# Fitting an antibody to the helices of 7,8-dihydroneopterin aldolase

This site on 7,8-dihydroneopterin aldolase from Bacteroidota mixes small and nonpolar helix residues with lysines and arginines, whose long carbon stems end in positive charges. An antibody Fv must cover this surface without paying too much to strip water from charged groups.

Target sequence: MENRITINDIRSYAFHGCMAEEEKTGAFFRTDVEMETDFRQAAENDDISGTVNYAAVYGIVQAEMKIRSRLIENVAYRIFVSIKKTFPQIKHLRIRVAKLNPPMDGNVGSAAVEIND

Starting Fv: VH: EVQLVESGGGLVQPGGSLRLSCAASGFTFEDEFIHWVRQAPGKGLEWVASILPLYGVKYYADSVKGRFTISADTSKNTAYLQMNSLRAEDTAVYYCARNPFEEEEDDEEDYWGQGTLVTVSS VL: DIQMTQSPSSLSASVGDRVTITCRASQSIDFPLAWYQQKPGKAPKLLIYSDDELQSGVPSRFSGSRSGTDFTLTISSLQPEDFATYYCQQRLLIEKTFGQGTKVEIK

Backbone model:
Amino acid sequence: MENRITINDIRSYAFHGCMAEEEKTGAFFRTDVEMETDFRQAAENDDISGTVNYAAVYGIVQAEMKIRSRLIENVAYRIFVSIKKTFPQIKHLRIRVAKLNPPMDGNVGSAAVEIND
Amino acid sequence: EVQLVESGGGLVQPGGSLRLSCAASGFTFEDEFIHWVRQAPGKGLEWVASILPLYGVKYYADSVKGRFTISADTSKNTAYLQMNSLRAEDTAVYYCARNPFEEEEDDEEDYWGQGTLVTVSS
Amino acid sequence: DIQMTQSPSSLSASVGDRVTITCRASQSIDFPLAWYQQKPGKAPKLLIYSDDELQSGVPSRFSGSRSGTDFTLTISSLQPEDFATYYCQQRLLIEKTFGQGTKVEIK
Repeated sequence: MENRITINDIRSYAFHGCMAEEEKTGAFFRTDVEMETDFRQAAENDDISGTVNYAAVYGIVQAEMKIRSRLIENVAYRIFVSIKKTFPQIKHLRIRVAKLNPPMDGNVGSAAVEIND
Repeated sequence: EVQLVESGGGLVQPGGSLRLSCAASGFTFEDEFIHWVRQAPGKGLEWVASILPLYGVKYYADSVKGRFTISADTSKNTAYLQMNSLRAEDTAVYYCARNPFEEEEDDEEDYWGQGTLVTVSS
Repeated sequence: DIQMTQSPSSLSASVGDRVTITCRASQSIDFPLAWYQQKPGKAPKLLIYSDDELQSGVPSRFSGSRSGTDFTLTISSLQPEDFATYYCQQRLLIEKTFGQGTKVEIK
């Protein structure tokens, strides 16, 4: 049985980017997390210890987003590594980090990076 | 005034257990990491464990993983380090410390307690 | 695991000298780095955070810099009160690794 926990649309205000004004004027970011893990016993017994605590996953995402990176690939990688190390029971992890309304020439709604294993 | 006070150190035999406490005051003990850092006599600093109490996020150094457990009681504004299966190399002064997560540079402050001595000896 | 290799392990210098201490990270992951000063019998004191940001109340003779995986603490003009051991610390969320320390002795 394949079981998934998802945490969608985590919103953060952060200062990731290569441009000097990005150190002073932040941007909004969206992070989505998808985790494959076996939580059958936790679901049957109403026991949080048998699943991935998604409040903790949220806390990890927000803590990593507070650490400025020049590349959104880097913050996405740090989030990925931190979640995998904190919850080694995760079989497969997908992380998507999007910078909303990025400061670039053109009219772009978002720029995103996705990491899967 | 931000203050961190460690307690619970002492003399213990190898294989024994000890529980350290870090009582905090002057800040919200929820949305910030609390750390344990140790220093063996005449040696350098070694990070031991960290907890983010609000979200229950915990990290351990490889040297203590499986033997030490970090925890927090936000109602008492206190963090704990449960140390089991103690070894002579765990002998050190144990500090608790606070790191803010804020990226605003003016608010980036570390606070350290005075430390509590743990001696693991026959 | 990110290891922080700090050098030199000790040095002796005269008042007024420029002192440079380096740390090298084992990986090129972007993370904030801190520098601490520790005097005998005292808890460490934060000097520099976020690679090069001076902590409040720290004299301007202290500075930090980064070049790739190499990090440098510089004391532009050593003072008698700067006798201490200095540590770098990488502040990645999942681990907070210290360098081995550099003892600075005043001649």

All structures and binding changes here are computed predictions, not measurements. Numbering is sequential along each chain, not by an antibody scheme. Binder residues are marked heavy or light, and unmarked residues are the target's. Each trial mutates the baseline, the best design so far.

## The light-chain loops and heavy CDR2

Trial 1 pairs heavy D31E with light I29V. The aspartate grazes K66, and the isoleucine rests on Y77 and R78. Under these mutations, predicted affinity holds steady, and neither is kept. The glutamate has no lasting contact and the valine only brushes N74, suggesting that the old contacts contribute little.

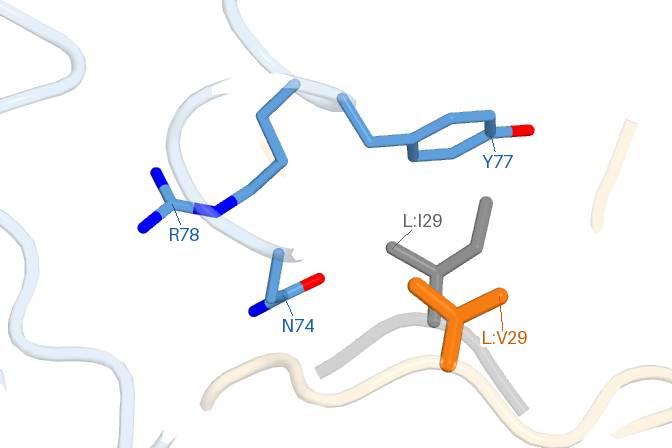
Light I29V is shown with target N74, Y77 and R78, with the old side chain gray, the new one orange and target residues blue. In every panel, a dashed line is a polar contact in that particular model; the text goes by what most predictions agree on, which may be fewer bonds.

Trial 2 makes light I94L, where isoleucine lies against S82 and K85. In its presence, modelled binding appears unaffected, so the baseline stands. Leucine meets V81 and K85, apparently an even trade between similar side chains.

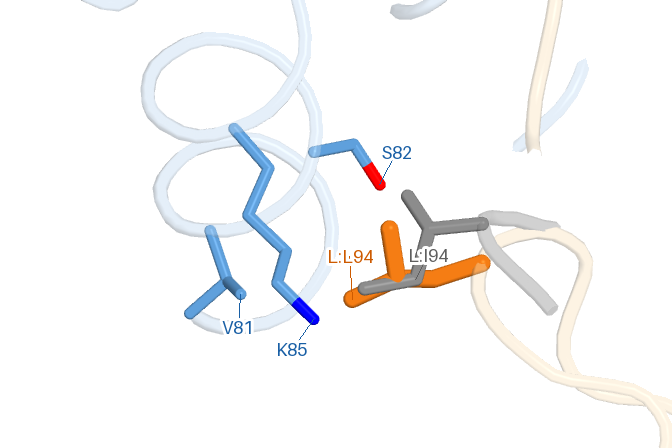
Light I94L is shown with target V81, S82 and K85.

Trial 3 combines heavy Y59K and light D30E. The tyrosine hydrogen-bonds to T86, while the aspartate skims S69, R70, N74 and R78. Against the baseline, predicted binding is roughly a tie, and neither is kept. The Fv shifts, with the lysine against K85 and the glutamate making a backbone hydrogen bond to N74. Gains and losses elsewhere may cancel.

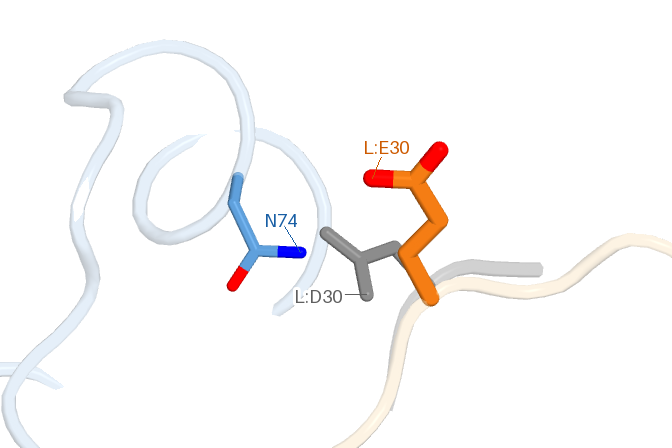
Light D30E is shown with target N74, with the old binder laid onto the new pose.

## Around the target's loop

Trial 4 makes light E53F, replacing a CDR2 glutamate that has no steady partner. The mutation is predicted to stabilize the complex and enters the baseline. The ring lies against R68 and R70, probably exploiting arginine's carbon stem and flat charged head. Elsewhere, heavy D31 gains a backbone hydrogen bond to K66 and heavy L52 reaches G59, while heavy E103 leaves K66.

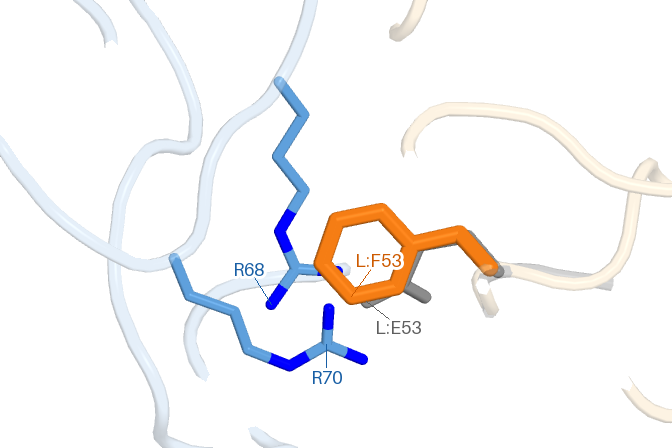
Light E53F is shown with target R68 and R70, with the old binder laid onto the new pose.

Trial 5 pairs heavy P100F with light P32L. The heavy proline has no lasting contact, while the light one sits on I67 and R78. Carrying both mutations, the binder is expected to attach less firmly, so they are dropped. The phenylalanine finds no partner, the leucine merely grazes N74, and a shifted pose costs heavy CDR2 its contacts with A55 and A56. Either proline may help shape its loop.

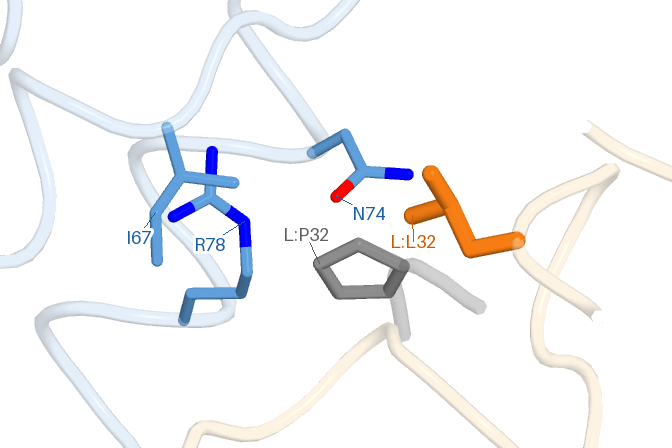
Light P32L is shown with target I67, N74 and R78.

## Across the helices

Trial 6 combines heavy Y59R, light I29L and light E95K. The tyrosine touches and hydrogen-bonds to T86, the isoleucine meets Y77, and the glutamate brushes K85. Predicted affinity for this variant falls sharply, and the baseline stands. No reliable pose emerges, so contacts cannot explain the loss, although added positive charge near K85 is a plausible cause.

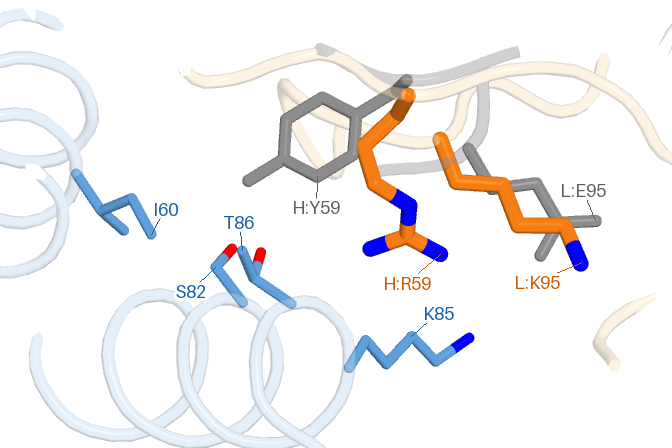
Heavy Y59R and light E95K are shown with target I60, S82, K85 and T86.

Trial 7 makes light L93R, changing a CDR3 leucine that nestles against I60, E64 and S82. Under this mutation, predicted affinity drops steeply, so leucine stays. The arginine lies instead against R78 and V81, and heavy CDR2 slides along its helix. The leucine's seat between the helices probably cannot accommodate a long, charged side chain.

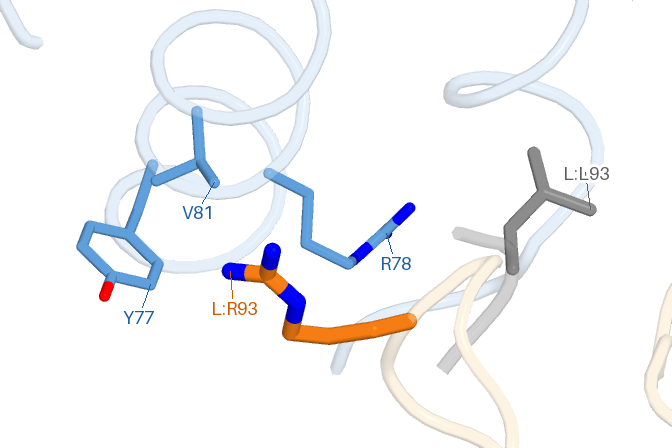
Light L93R is shown with target Y77, R78 and V81, with the old binder laid onto the new pose.

Trial 8 pairs heavy D31W with heavy Y55H. The aspartate holds K66 through a salt bridge and a backbone hydrogen bond, and the tyrosine covers A55, Y58 and G59. With both mutations present, modelled binding appears greatly diminished, and they are discarded. The Fv cannot be placed with confidence. Losing the negative charge, shrinking the tyrosine ring, or both could be responsible.

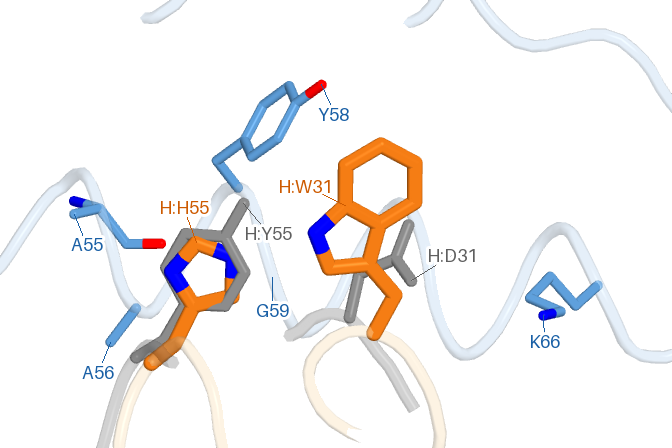
Heavy Y55H and heavy D31W are shown with target A55, A56, Y58, G59 and K66.

Trial 9 combines light F31Y and light L93K. The phenylalanine skims N74, while the leucine contacts I60, E64 and S82. In predicted binding, the advantage goes to the baseline by a wide margin. There is no dependable pose to inspect, but trial 7 makes the lysine the likelier cause.

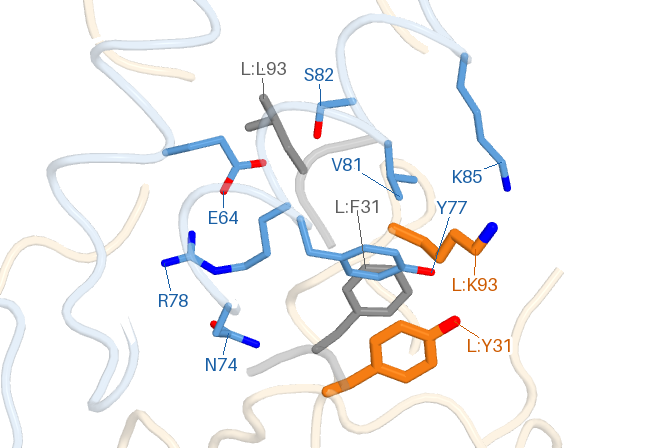
Light L93K and light F31Y, laid onto the earlier design's pose, are shown with target residues including E64, N74 and S82.

Trial 10 makes heavy Y59A and light F31H, replacing the tyrosine bonded to T86 and the phenylalanine near N74. The pair is predicted to destabilize the complex and is dropped. Alanine loses T86, and histidine only brushes N74 and Y77. Light E95 gains a salt bridge to K85, but light P32 leaves I67 and light L93 leaves I60, losses that seem to outweigh it.

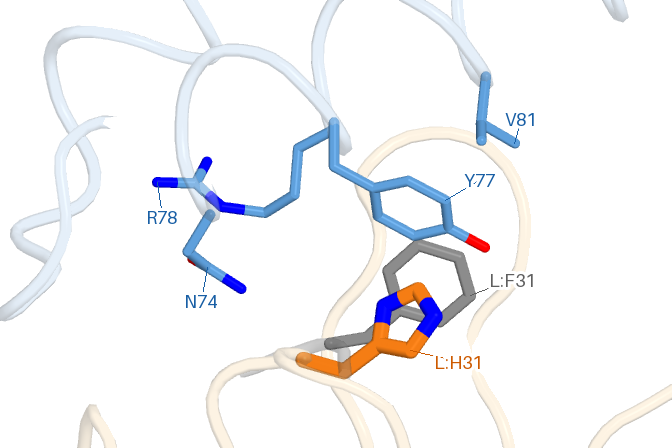
Light F31H is shown with target N74, Y77, R78 and V81.

Trial 11 combines light F53V, light L93K and light I94Q. The phenylalanine lies on R68 and R70, the leucine on I60, E64 and S82, and the isoleucine on S82 and K85. Carrying these mutations, the binder is expected to attach far less firmly, so none is kept. Its placement is too uncertain to assign contacts. Charge at light 93 is again suspect, though the other mutations may contribute.

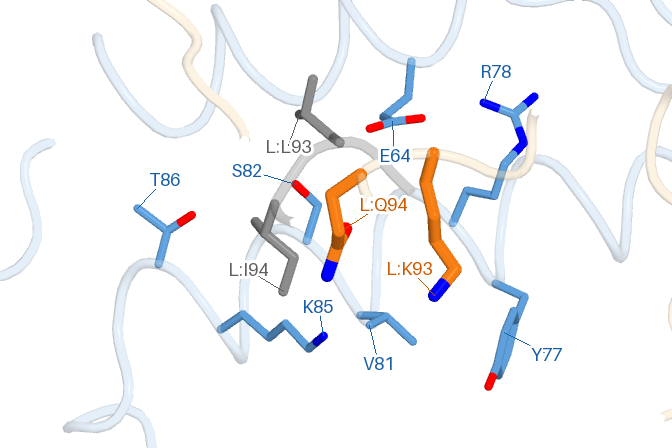
Light L93K and light I94Q are shown with target residues including E64, S82 and K85.

## The flanks of the site

Trial 12 makes heavy P53A, heavy E105P and light D30F. Neither original heavy residue has a steady partner, and the aspartate makes a backbone hydrogen bond to N74. Predicted affinity for the variant goes up, and all three enter the baseline. The phenylalanine rests on N74 and R78, heavy E103 regains K66, and the new heavy residues make no lasting contact. Another ring against arginine is an appealing explanation, but changes in heavy-loop shape could also matter.

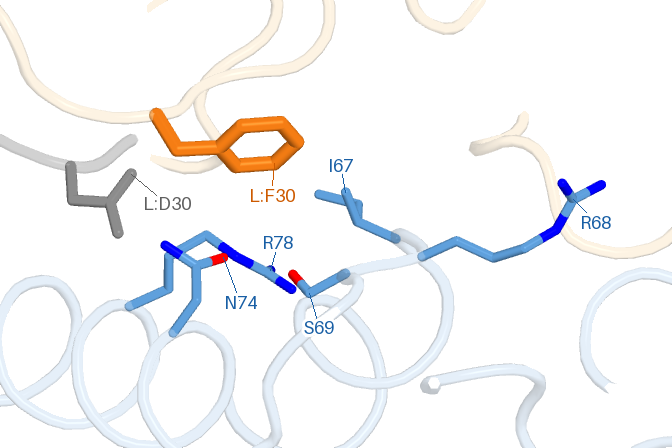
Light D30F is shown with target I67, R68, S69, N74 and R78.

Trial 13 combines heavy Y55W, heavy D106E and light I94T. The tyrosine covers A55, Y58 and G59, the aspartate has no steady partner, and the isoleucine meets S82 and K85. Under these mutations, predicted affinity holds steady, leaving the baseline in place. Tryptophan and threonine keep their predecessors' contacts, which may explain the tie, and the glutamate stays unengaged. Changes elsewhere, including a salt bridge from light D52 to R70, bring no evident net gain.

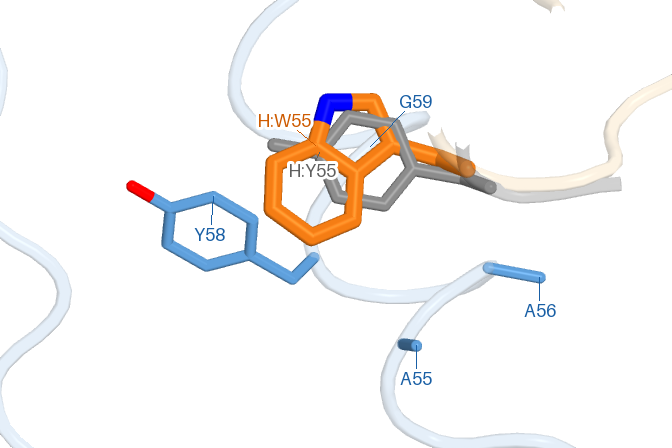
Heavy Y55W is shown with target A55, A56, Y58 and G59.

Trial 14 pairs heavy V57L with light I94T. The valine touches A56 and I60, and the isoleucine S82 and K85. In the presence of these mutations, modelled binding appears enhanced, and both are kept. Leucine adds G59 to the valine's contacts and threonine retains S82 and K85, while heavy L52 leaves G59 and heavy D31 loses its salt bridge. Leucine may fill the space over the glycine, although neither mutation is tested alone.

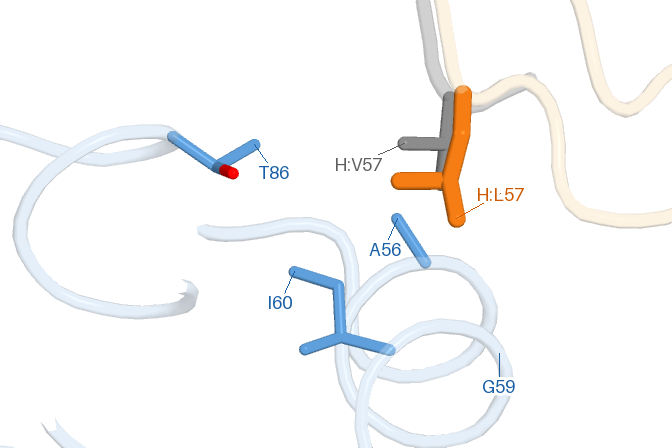
Heavy V57L is shown with target A56, G59, I60 and T86.

## The whole interface

The trial 14 design is the best overall, carrying heavy P53A, V57L and E105P with light D30F, E53F and I94T. It is predicted to bind far better than the start, with moderate confidence in its modelled interface.

Final Fv: VH: EVQLVESGGGLVQPGGSLRLSCAASGFTFEDEFIHWVRQAPGKGLEWVASILALYGLKYYADSVKGRFTISADTSKNTAYLQMNSLRAEDTAVYYCARNPFEEEPDDEEDYWGQGTLVTVSS VL: DIQMTQSPSSLSASVGDRVTITCRASQSIFFPLAWYQQKPGKAPKLLIYSDDFLQSGVPSRFSGSRSGTDFTLTISSLQPEDFATYYCQQRLLTEKTFGQGTKVEIK

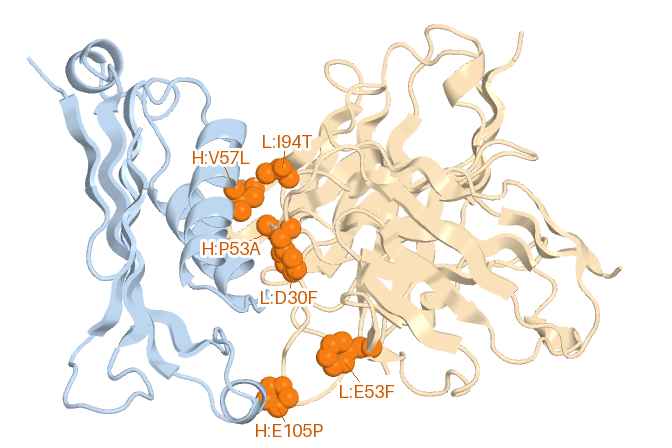
The final complex shows the target in pale blue, the binder in pale orange and side chains that differ from the start as orange spheres.

The predictions favor nonpolar cover on the helices: leucine at light 93 against I60, A63 and E64, leucine at heavy 57 over A56, G59 and I60, and a large aromatic at heavy 55. They also favor rings against arginines, most clearly light F53 on R68 and R70, although that contact is not among the final model's main ones, and possibly light F30 on R78.

Around these, the favored design has heavy Y59 hydrogen-bonded to T86, light E95 paired with K85, light P32 on I67, heavy F101 on K66 and heavy P105 now on F15. Light 94 appears tolerant of isoleucine, leucine or threonine.

Above all, the predictions disfavor positive charge at light 93. With less certainty, because those mutations come in groups, they also disfavor adding positive charge near K85 and replacing the prolines at light 32 and heavy 100 with bulkier residues.